# An antibody Fv against a basic patch on type III pantothenate kinase

A surface crowded with lysines poses an awkward problem: its charges sit on long, flexible side chains that are comfortable in water, so a binder must compensate for each one it buries. The site addressed here, on type III pantothenate kinase from Candidatus Pelagibacter sp. TMED128, was such a surface. Every structure and binding outcome below was computed, not measured.

Target sequence: MKDLKIKKLIKIKIKNFKNLGSDRIVNAIGSNKYKNCLIIDFGTATTFDIIKNRKYEGGVIAPGINLSILNLNKFTALLPLLKLKANQKSYGKNTTEALNAGFLWGYEGLVNNIINKIILKSKTGYKIILTGGYAKLFKKFIKRKTEVDQDVTIKGTAKVFKELLL

Starting antibody Fv: VH: EVQLVQSGAEVKKPGASVKVSCEASGYTFTSDYMNWVRQATGQGPEWMGWMDPSDGTTGYAQKFQGRVTLTGDTSISTAYMELSSLRSEDTAVYYCAREVEFEDPDPDYYIGLWGRGTLVTVSS VL: DIVMTQSPSILSASVGDRVTITCRASQTIGFALAWYQQKPAEAPKLLIYKASSLASGVPSRFSGSGSGTEFTLTISSLQPDDFGIYYCQQALTSEGNFGQGTKVEIK

Predicted starting complex, target first:
């Protein structure tokens, strides 16, 4: 029942639609004004969701920044709970600086490399949308042109809610 | 009609600063990045930086980092480029330029609309 | 930093000639390449984006091809209005590096 109403909002090109997380589908619906879009969500996981020709094409799932920070703090004796900052030191001279450099440059590399794997060899032009808690922080470290939309999840949720009630 | 109207030519001495203005009209000023590009006589264009008028975010070319400041005033739809510690090799035409809006958005940095340019001459 | 190298630097041609300008990137840029035309005392004008897509209002005698590191601008039948300087630009990153230019002049 709900799957049929969601299909009115976005066409799905992947197998096992119900295994796709609801936040990822909602983000795709919230960006449905774009024919071709790459949505990067710095949420619980770091997710990349691809809309091509107005259809959900597929995605990539990478570790979440906060989850990774928490795990390092929890499972090591000496690593503090990092508050990630846009400090641009290439390496640290203390533990906090070393952690910050690792996460900052590590995720810069991760995000830019995954973007390239998805779009560098494609003639399809994609709008790149950043959302989630680290979108503003990482905008300046992403090489391709991007737009931050912190409301994309809420926009998608509102569209689903309207369709289910009306 | 989309227009980018730049301030007039300037003559400066080495060590001074220059601030070039670029007034945008015919489109929503905050809808895309404003770029600044310079071109010395007989040379190709050289990108200096971009500024996002919607949030004031900037990106500068490494060559100009520390000397260039890009700003905007959304109340008058005007972008500014300030270049400090001028040298004779900074003599060039300075352009503000807007990226092209395509029907299908693209993450590439294409420049389609250019101002007329502002000649900045640096001489003693 | 991505270096864009054009060839030739100067191209002498007659009206009606087919002319070809090449551009090489120092690293792969995929399809993120633009071509510009600049006439004396004017700002550059965008001709081609995404390696092969014509910008609005550009005559169909202009065409672009290539991907990765090797790109070509072709003018199928050179017209009097086509003399000037042509630049390629990498559009992959915000630095938007331009080539050194190719002057197309009358033979």
């Amino acid at each position: 029942m709900k799957d049929l109403k969601i299909k009115k909002l976005i066409k799905i090109k992947i197998k096992n639609f119900k295994n796709l997380g609801s936040d990822r589908i909602v983000n795709a619906i919230g960006s449905n004004k774009y024919k071709n879009c790459l949505i990067i969500d710095f949420g619980t996981a770091t997710t990349f969701d691809i809309i091509k020709n107005r259809k959900y094409e597929g995605g990539v799932i990478a570790p979440g920044i906060n989850l990774s920070i928490l795990n390092l703090n929890k499972f090591t004796a000496l690593l503090p709970l990092l508050k990630l900052k846009a400090n641009q030191k290439s390496y640290g001279k203390n533990t906090t600086e070393a952690l910050n450099a690792g996460f900052l440059w590590g995720y810069e590399g991760l995000v830019n490399n995954i973007i390239n794997k998805i779009i560098l060899k494609s003639k399809t032009g994609y709008k790149i949308i950043l959302t989630g808690g680290y979108a503003k922080l990482f905008k300046k470290f992403i090489k391709r042109k991007t737009e931050v939309d912190q409301d994309v999840t809420i926009k998608g949720t509102a569209k689903v809610f309207k369709e289910l009630l009306l | 009609e989309v227009q980018l109207v730049q301030s007039g030519a300037e003559v400066k001495k080495p060590g001074a600063s220059v601030k070039v203005s670029c007034e945008a009209s015919g489109y929503t000023f905050t809808s895309d990045y404003m770029n600044w590009v310079r071109q010395a006589t007989g040379q190709g264009p050289e990108w200096m930086g971009w500024m996002d008028p919607s949030d004031g975010t900037t990106g500068y070319a490494q060559k100009f980092q520390g000397r260039v400041t890009l700003t905007g005033d959304t109340s008058i739809s005007t972008a500014y480029m300030e270049l400090s510690s001028l040298r004779s090799e900074d003599t060039a035409v300075y352009y503000c330029a807007r990226e092209v809006e395509f029907e299908d958005p693209d993450p590439d940095y294409y420049i389609g609309l250019w101002g007329r340019g502002t000649l900045v001459t640096v001489s003693s | 930093d991505i270096v864009m190298t054009q060839s030739p630097s100067i191209l002498s041609a007659s009206v009606g000639d087919r002319v070809t300008i090449t551009c090489r990137a120092s690293q792969t840029i995929g399809f993120a390449l633009a071509w510009y035309q600049q006439k004396p005392a004017e700002a550059p004008k965008l001709l081609i984006y995404k390696a092969s897509s014509l910008a609005s209002g550009v005559p169909s005698r202009f065409s672009g091809s290539g991907s990765g590191t090797e790109f070509t601008l072709t003018i199928s039948s050179l017209q009097p209005d086509d003399f000037g300087i042509y630049y390629c630009q990498q559009a992959l990153t915000s630095e938007g590096n331009f080539g050194q230019g190719t002057k197309v002049e009358i033979k």

Numbering is sequential along each chain and follows no antibody scheme. The parent sequence means the best design at that point.

## CDR-H3 and the light-chain loops

The first design combined heavy-chain p.Asp108Trp with light-chain p.Gly30Trp. The aspartate had formed a salt bridge with target Arg144, while the glycine had grazed target Leu120. With both mutations engineered in, the target was predicted to find the antibody a far looser partner. No reliable pose emerged, and lost charge could not be separated from added bulk.

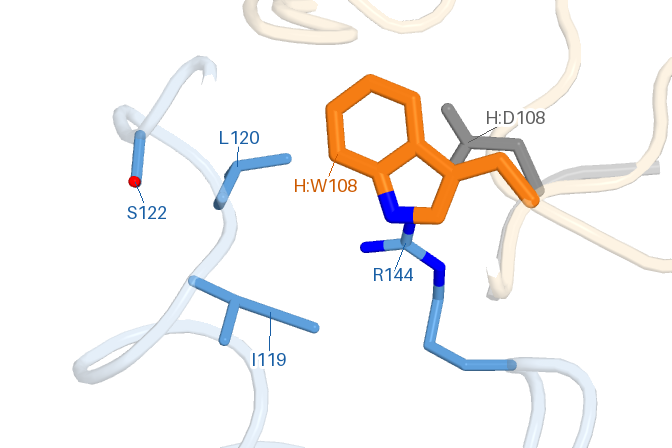
Heavy-chain p.Asp108Trp is laid onto the parent pose near target Ile119, Leu120, Ser122 and Arg144, with the old side chain gray, the new one orange and target residues blue. Only one of the repeated predictions is pictured each time, with dashes for its possible hydrogen bonds; the text follows the consensus of the predictions, so the two can differ.

Heavy-chain p.Asp108Ser replaced the same partner of target Arg144 with a small, neutral residue. The computed verdict was destabilizing for binding. The antibody again could not be placed with confidence, suggesting that the salt bridge mattered even when bulk was no issue.

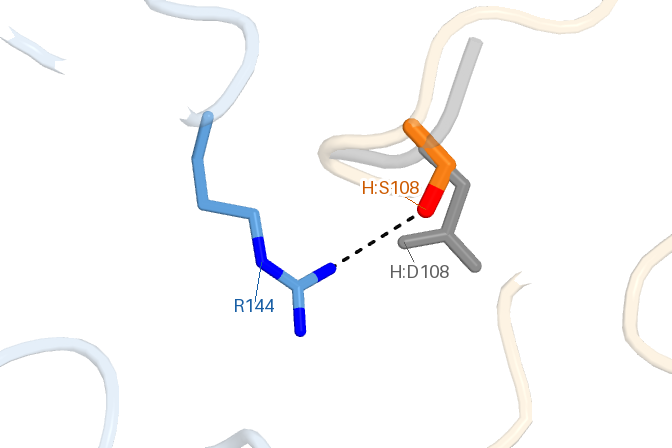
Heavy-chain p.Asp108Ser is shown with target Arg144.

Light-chain p.Ser94Leu altered a CDR-L3 residue that had only brushed target Lys143. Versus the parent sequence, this design was predicted to be much the stronger binder, and it was carried forward. The pose shifted, and the leucine lay against target Lys143, Arg144 and Lys145, with a backbone-to-backbone hydrogen bond to Lys143. Heavy-chain Tyr33 gained contacts with target Lys139 and Thr146, as did heavy-chain Trp50 with target Lys140. Leucine probably suited the hydrocarbon stems of the basic side chains.

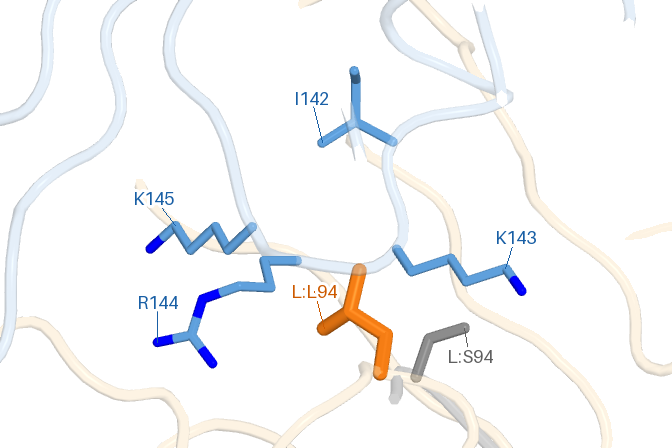
Light-chain p.Ser94Leu is shown with target Ile142, Lys143, Arg144 and Lys145.

Light-chain p.Ala91Ile enlarged a residue in marginal contact with target Arg144. With this mutation, the target was expected to hold the antibody more loosely. Isoleucine added no real contact, while heavy-chain Trp50 lost target Lys140 and heavy-chain Glu99 lost its salt bridge to target Lys145. The branched side chain may have displaced neighboring loops.

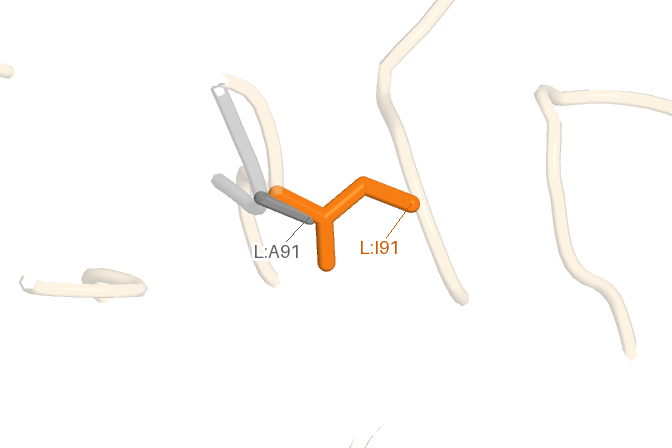
Light-chain p.Ala91Ile is shown with no target residue near enough to draw.

## CDR-H1, CDR-H2 and CDR-L3 along target residues 139 to 146

Heavy-chain p.Trp50Leu exchanged the ring that had rested on target Lys140. The predicted effect was strongly destabilizing for binding. No dependable pose remained; leucine perhaps could not replace the broad aromatic face offered to the lysine.

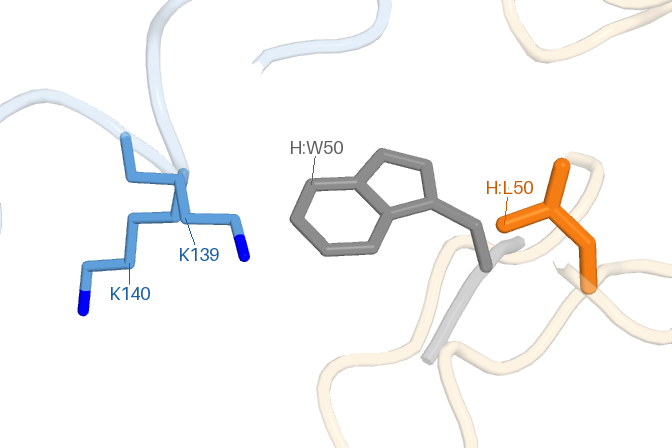
Heavy-chain p.Trp50Leu is shown with target Lys139 and Lys140.

Light-chain p.Leu94Arg put a charge where leucine had lain along target Lys143 to Lys145. Against the parent sequence, it was modelled as the weaker binder. The pose moved, leaving the arginine near target Lys139, where repulsion was likely. Heavy-chain Pro105 and Pro107 gained packing, but heavy-chain Tyr33 lost its own, and heavy-chain Asp32 lost a salt bridge to target Lys145.

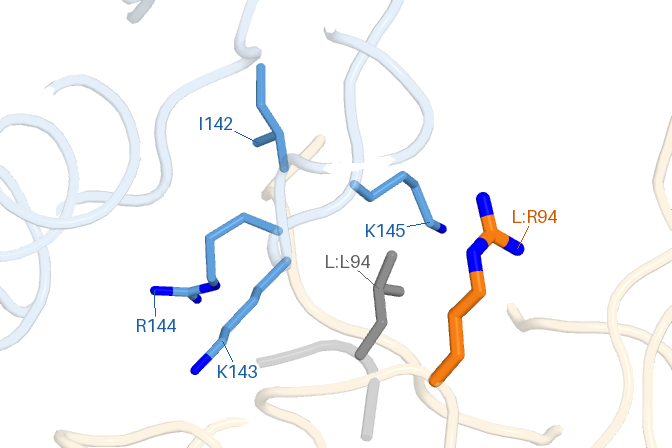
Light-chain p.Leu94Arg is shown with target Ile142, Lys143, Arg144 and Lys145.

Heavy-chain p.Tyr33Pro and p.Asp52Ser came together. The tyrosine had contacted target Lys139 and Lys145 and hydrogen-bonded to the backbone of target Thr146; the aspartate had paired with target Lys139. The target was predicted to find this antibody a far looser partner. No trustworthy pose resulted, and either mutation could have been responsible.

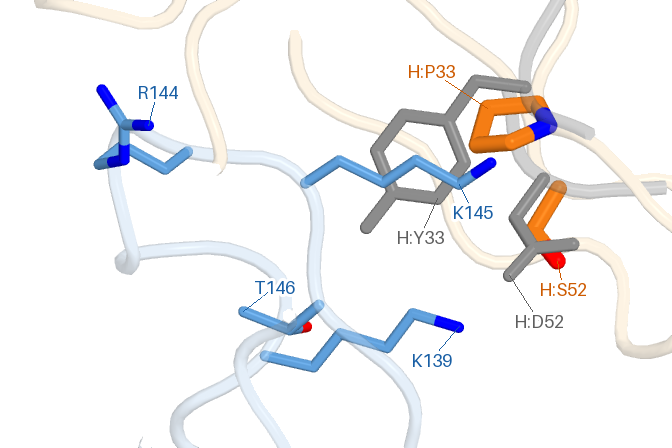
Heavy-chain p.Tyr33Pro and p.Asp52Ser are laid onto the parent pose beside target Lys139, Arg144, Lys145 and Thr146.

Heavy-chain p.Asp52Asn alone turned that salt-bridge partner of target Lys139 into an amide. The computed verdict was severely destabilizing for binding, and the pose was uncertain. Because asparagine nearly matches aspartate in shape, the missing charge was the likely cause.

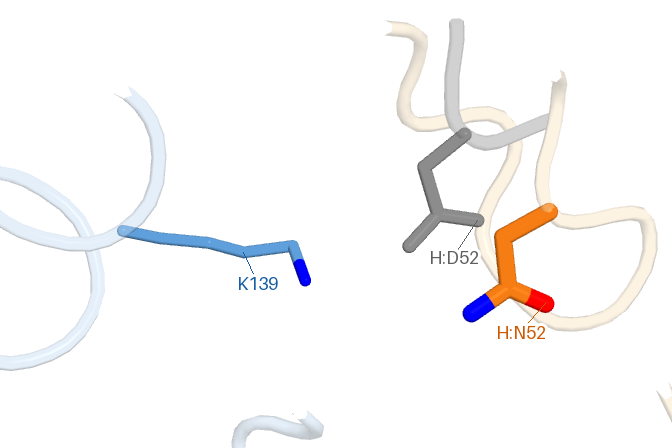
Heavy-chain p.Asp52Asn is shown with target Lys139.

Heavy-chain p.Tyr33Phe removed the hydroxyl from the residue that had bonded to the backbone of target Thr146. Versus the parent sequence, it was predicted to be much the weaker binder. The ring still lay against target Lys139 and Lys145, which pointed to the lost hydrogen bond as the reason.

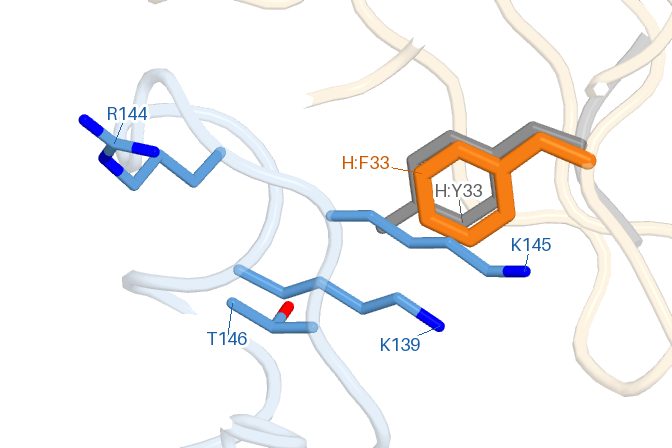
Heavy-chain p.Tyr33Phe is shown with target Lys139, Arg144, Lys145 and Thr146.

Heavy-chain p.Asp55Trp replaced another carboxylate paired with target Lys139. With it engineered in, the target was expected to grip the antibody far less tightly. No credible pose was found; lost charge, added bulk or both might have explained this.

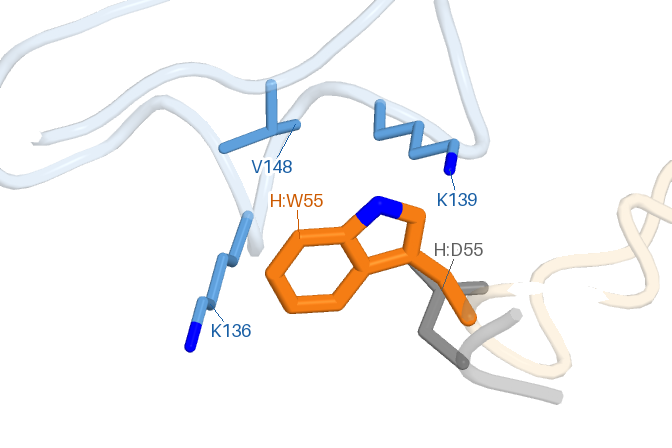
Heavy-chain p.Asp55Trp is laid onto the parent pose near target Lys136, Lys139 and Val148.

Light-chain p.Leu94Trp enlarged the side chain lying along target Lys143 to Lys145. The modelled effect was strongly destabilizing for binding. Tryptophan kept the local contacts and added a hydrogen bond to the backbone of target Arg144. However, heavy-chain Trp50 and Thr57 lost target Lys140, and light-chain Lys50 lost its hydrogen bond to target Lys123. The large ring apparently fitted at the expense of the wider interface.

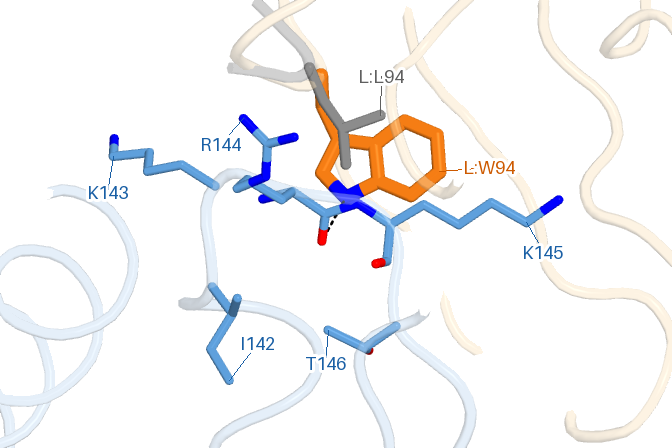
Light-chain p.Leu94Trp is shown with target Ile142 through Thr146.

## CDR-H3 and the surrounding loops

Heavy-chain p.Asp106Gln changed a residue with no persistent target contact. Against the parent sequence, it was predicted to be the stronger binder, and it was kept. Glutamine grazed target Gly125, heavy-chain Trp50 gained target Lys139, and light-chain Lys50 let go of target Lys123. These contacts did not clearly explain the gain.

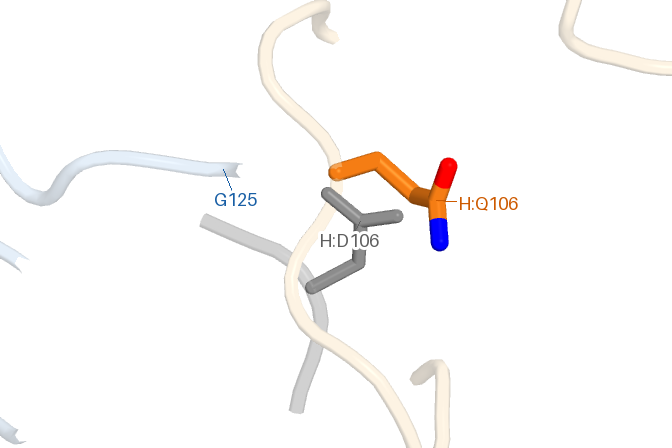
Heavy-chain p.Asp106Gln is shown with target Gly125.

Heavy-chain p.Tyr33Leu was paired with light-chain p.Leu94Glu. The tyrosine had engaged target Lys139, Lys145 and Thr146, and the leucine target Lys143 and Arg144. The target was predicted to find this design a much looser partner. In a different pose, the new leucine met target Asn53 and Arg54, and the glutamate made a backbone hydrogen bond with target Lys33. Changing both anchors probably cost the original fit.

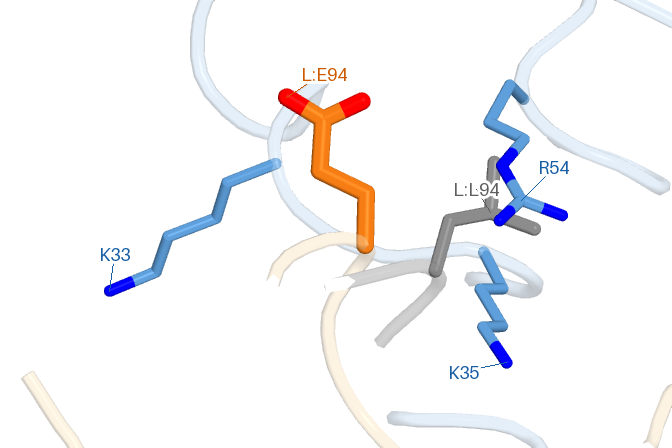
Light-chain p.Leu94Glu is shown with target Lys33, Lys35 and Arg54, with the parent laid onto the new pose.

Heavy-chain p.Pro107Ile was paired with light-chain p.Ala32Arg. The proline had rested on target Thr124 and Gly125, its backbone bonding to target Arg144; the alanine had made no lasting contact. The computed verdict was stabilizing for binding, and both mutations were kept. Isoleucine only skimmed target Gly125 and Lys127, and heavy-chain Trp50 lost target Lys139. Arginine lay against target Ile119 and hydrogen-bonded to the backbone of target Ile119, Ser122 and Thr124. Those bonds may have outweighed repulsion from nearby target Arg144, but neither mutation was tested alone.

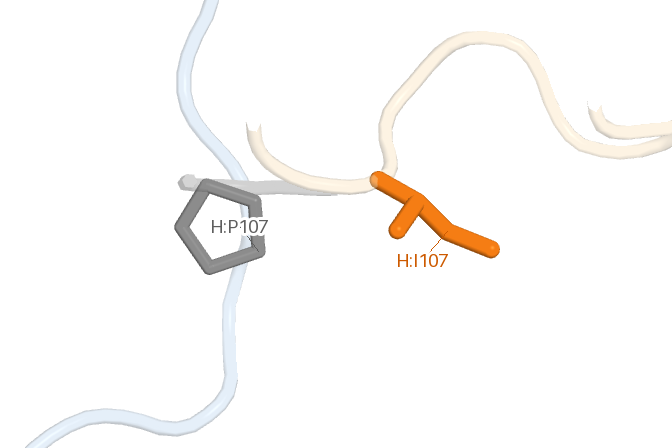
Heavy-chain p.Pro107Ile is shown with the parent laid onto the new pose and no target residue near enough to draw.

Heavy-chain p.Val100Asn made a residue without stable target contacts polar. Versus the parent sequence, it was modelled as the weaker binder. Asparagine likewise found no steady partner. Heavy-chain Trp50 and Tyr109 gained contacts, but light-chain Arg32 lost its packing against target Ile119 and its bond to target Thr124, suggesting an indirect effect through loop shape.

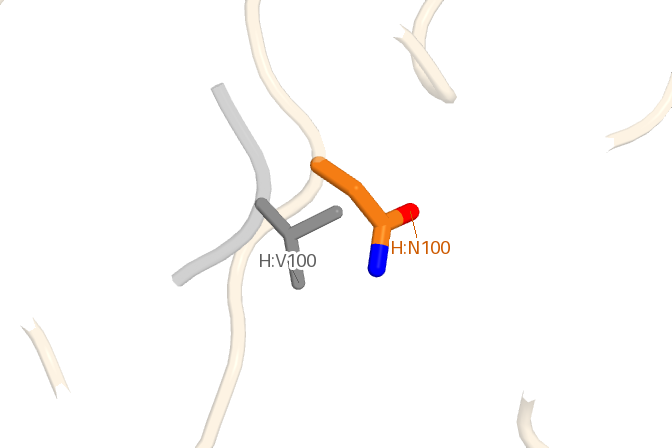
Heavy-chain p.Val100Asn is shown with no target residue in drawing range.

Heavy-chain p.Ser31Gly trimmed a residue that had brushed target Lys145. The target was predicted to find the antibody an essentially unchanged partner, and the parent sequence stayed. Glycine made the same glancing contact, so the serine side chain probably contributed little.

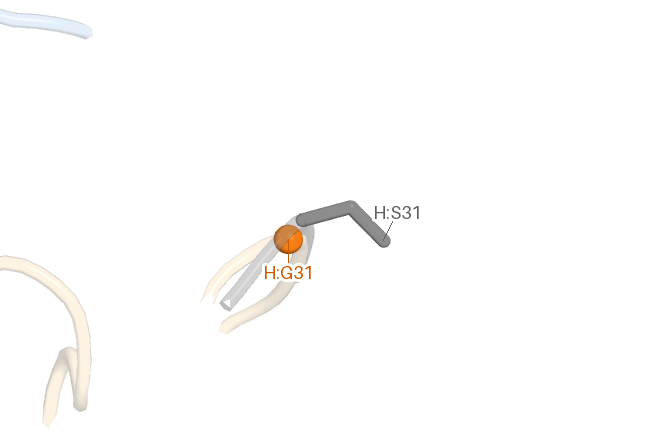
Heavy-chain p.Ser31Gly is shown with no target residue close enough to draw.

## The whole interface

The best design carried heavy-chain p.Asp106Gln and p.Pro107Ile with light-chain p.Ala32Arg and p.Ser94Leu. Its interface was modelled with confidence, and its predicted binding was far better than that of the starting Fv.

Final sequence: VH: EVQLVQSGAEVKKPGASVKVSCEASGYTFTSDYMNWVRQATGQGPEWMGWMDPSDGTTGYAQKFQGRVTLTGDTSISTAYMELSSLRSEDTAVYYCAREVEFEDPQIDYYIGLWGRGTLVTVSS VL: DIVMTQSPSILSASVGDRVTITCRASQTIGFRLAWYQQKPAEAPKLLIYKASSLASGVPSRFSGSGSGTEFTLTISSLQPDDFGIYYCQQALTLEGNFGQGTKVEIK

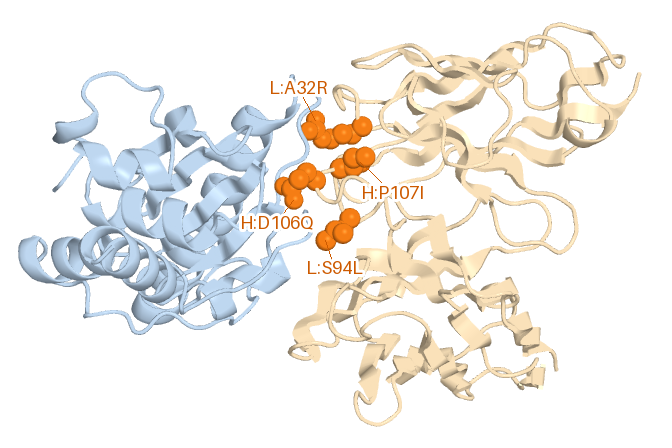
The final complex is shown with the target pale blue, the antibody pale orange and side chains that differ from the start as orange spheres.

The predictions favored carboxylates matched to particular target charges: heavy-chain Asp52 and Asp55 for target Lys139, and heavy-chain Asp108 for target Arg144. Heavy-chain Asp32 and Glu99 paired with target Lys145, although neither was mutated. They also favored packing against the basic side chains, through tryptophan at heavy-chain position 50, tyrosine with its hydroxyl at heavy-chain position 33, and a medium-sized nonpolar residue, leucine, at light-chain position 94.

Around that core, they preferred heavy-chain Gln106, which in the final model met target Lys35, Lys127 and the backbone of target Asn36, and the combination of heavy-chain Ile107 with backbone-binding light-chain Arg32. They disfavored neutralizing the paired aspartates that were tested, placing arginine or tryptophan at light-chain position 94, enlarging light-chain Ala91 and making heavy-chain Val100 polar.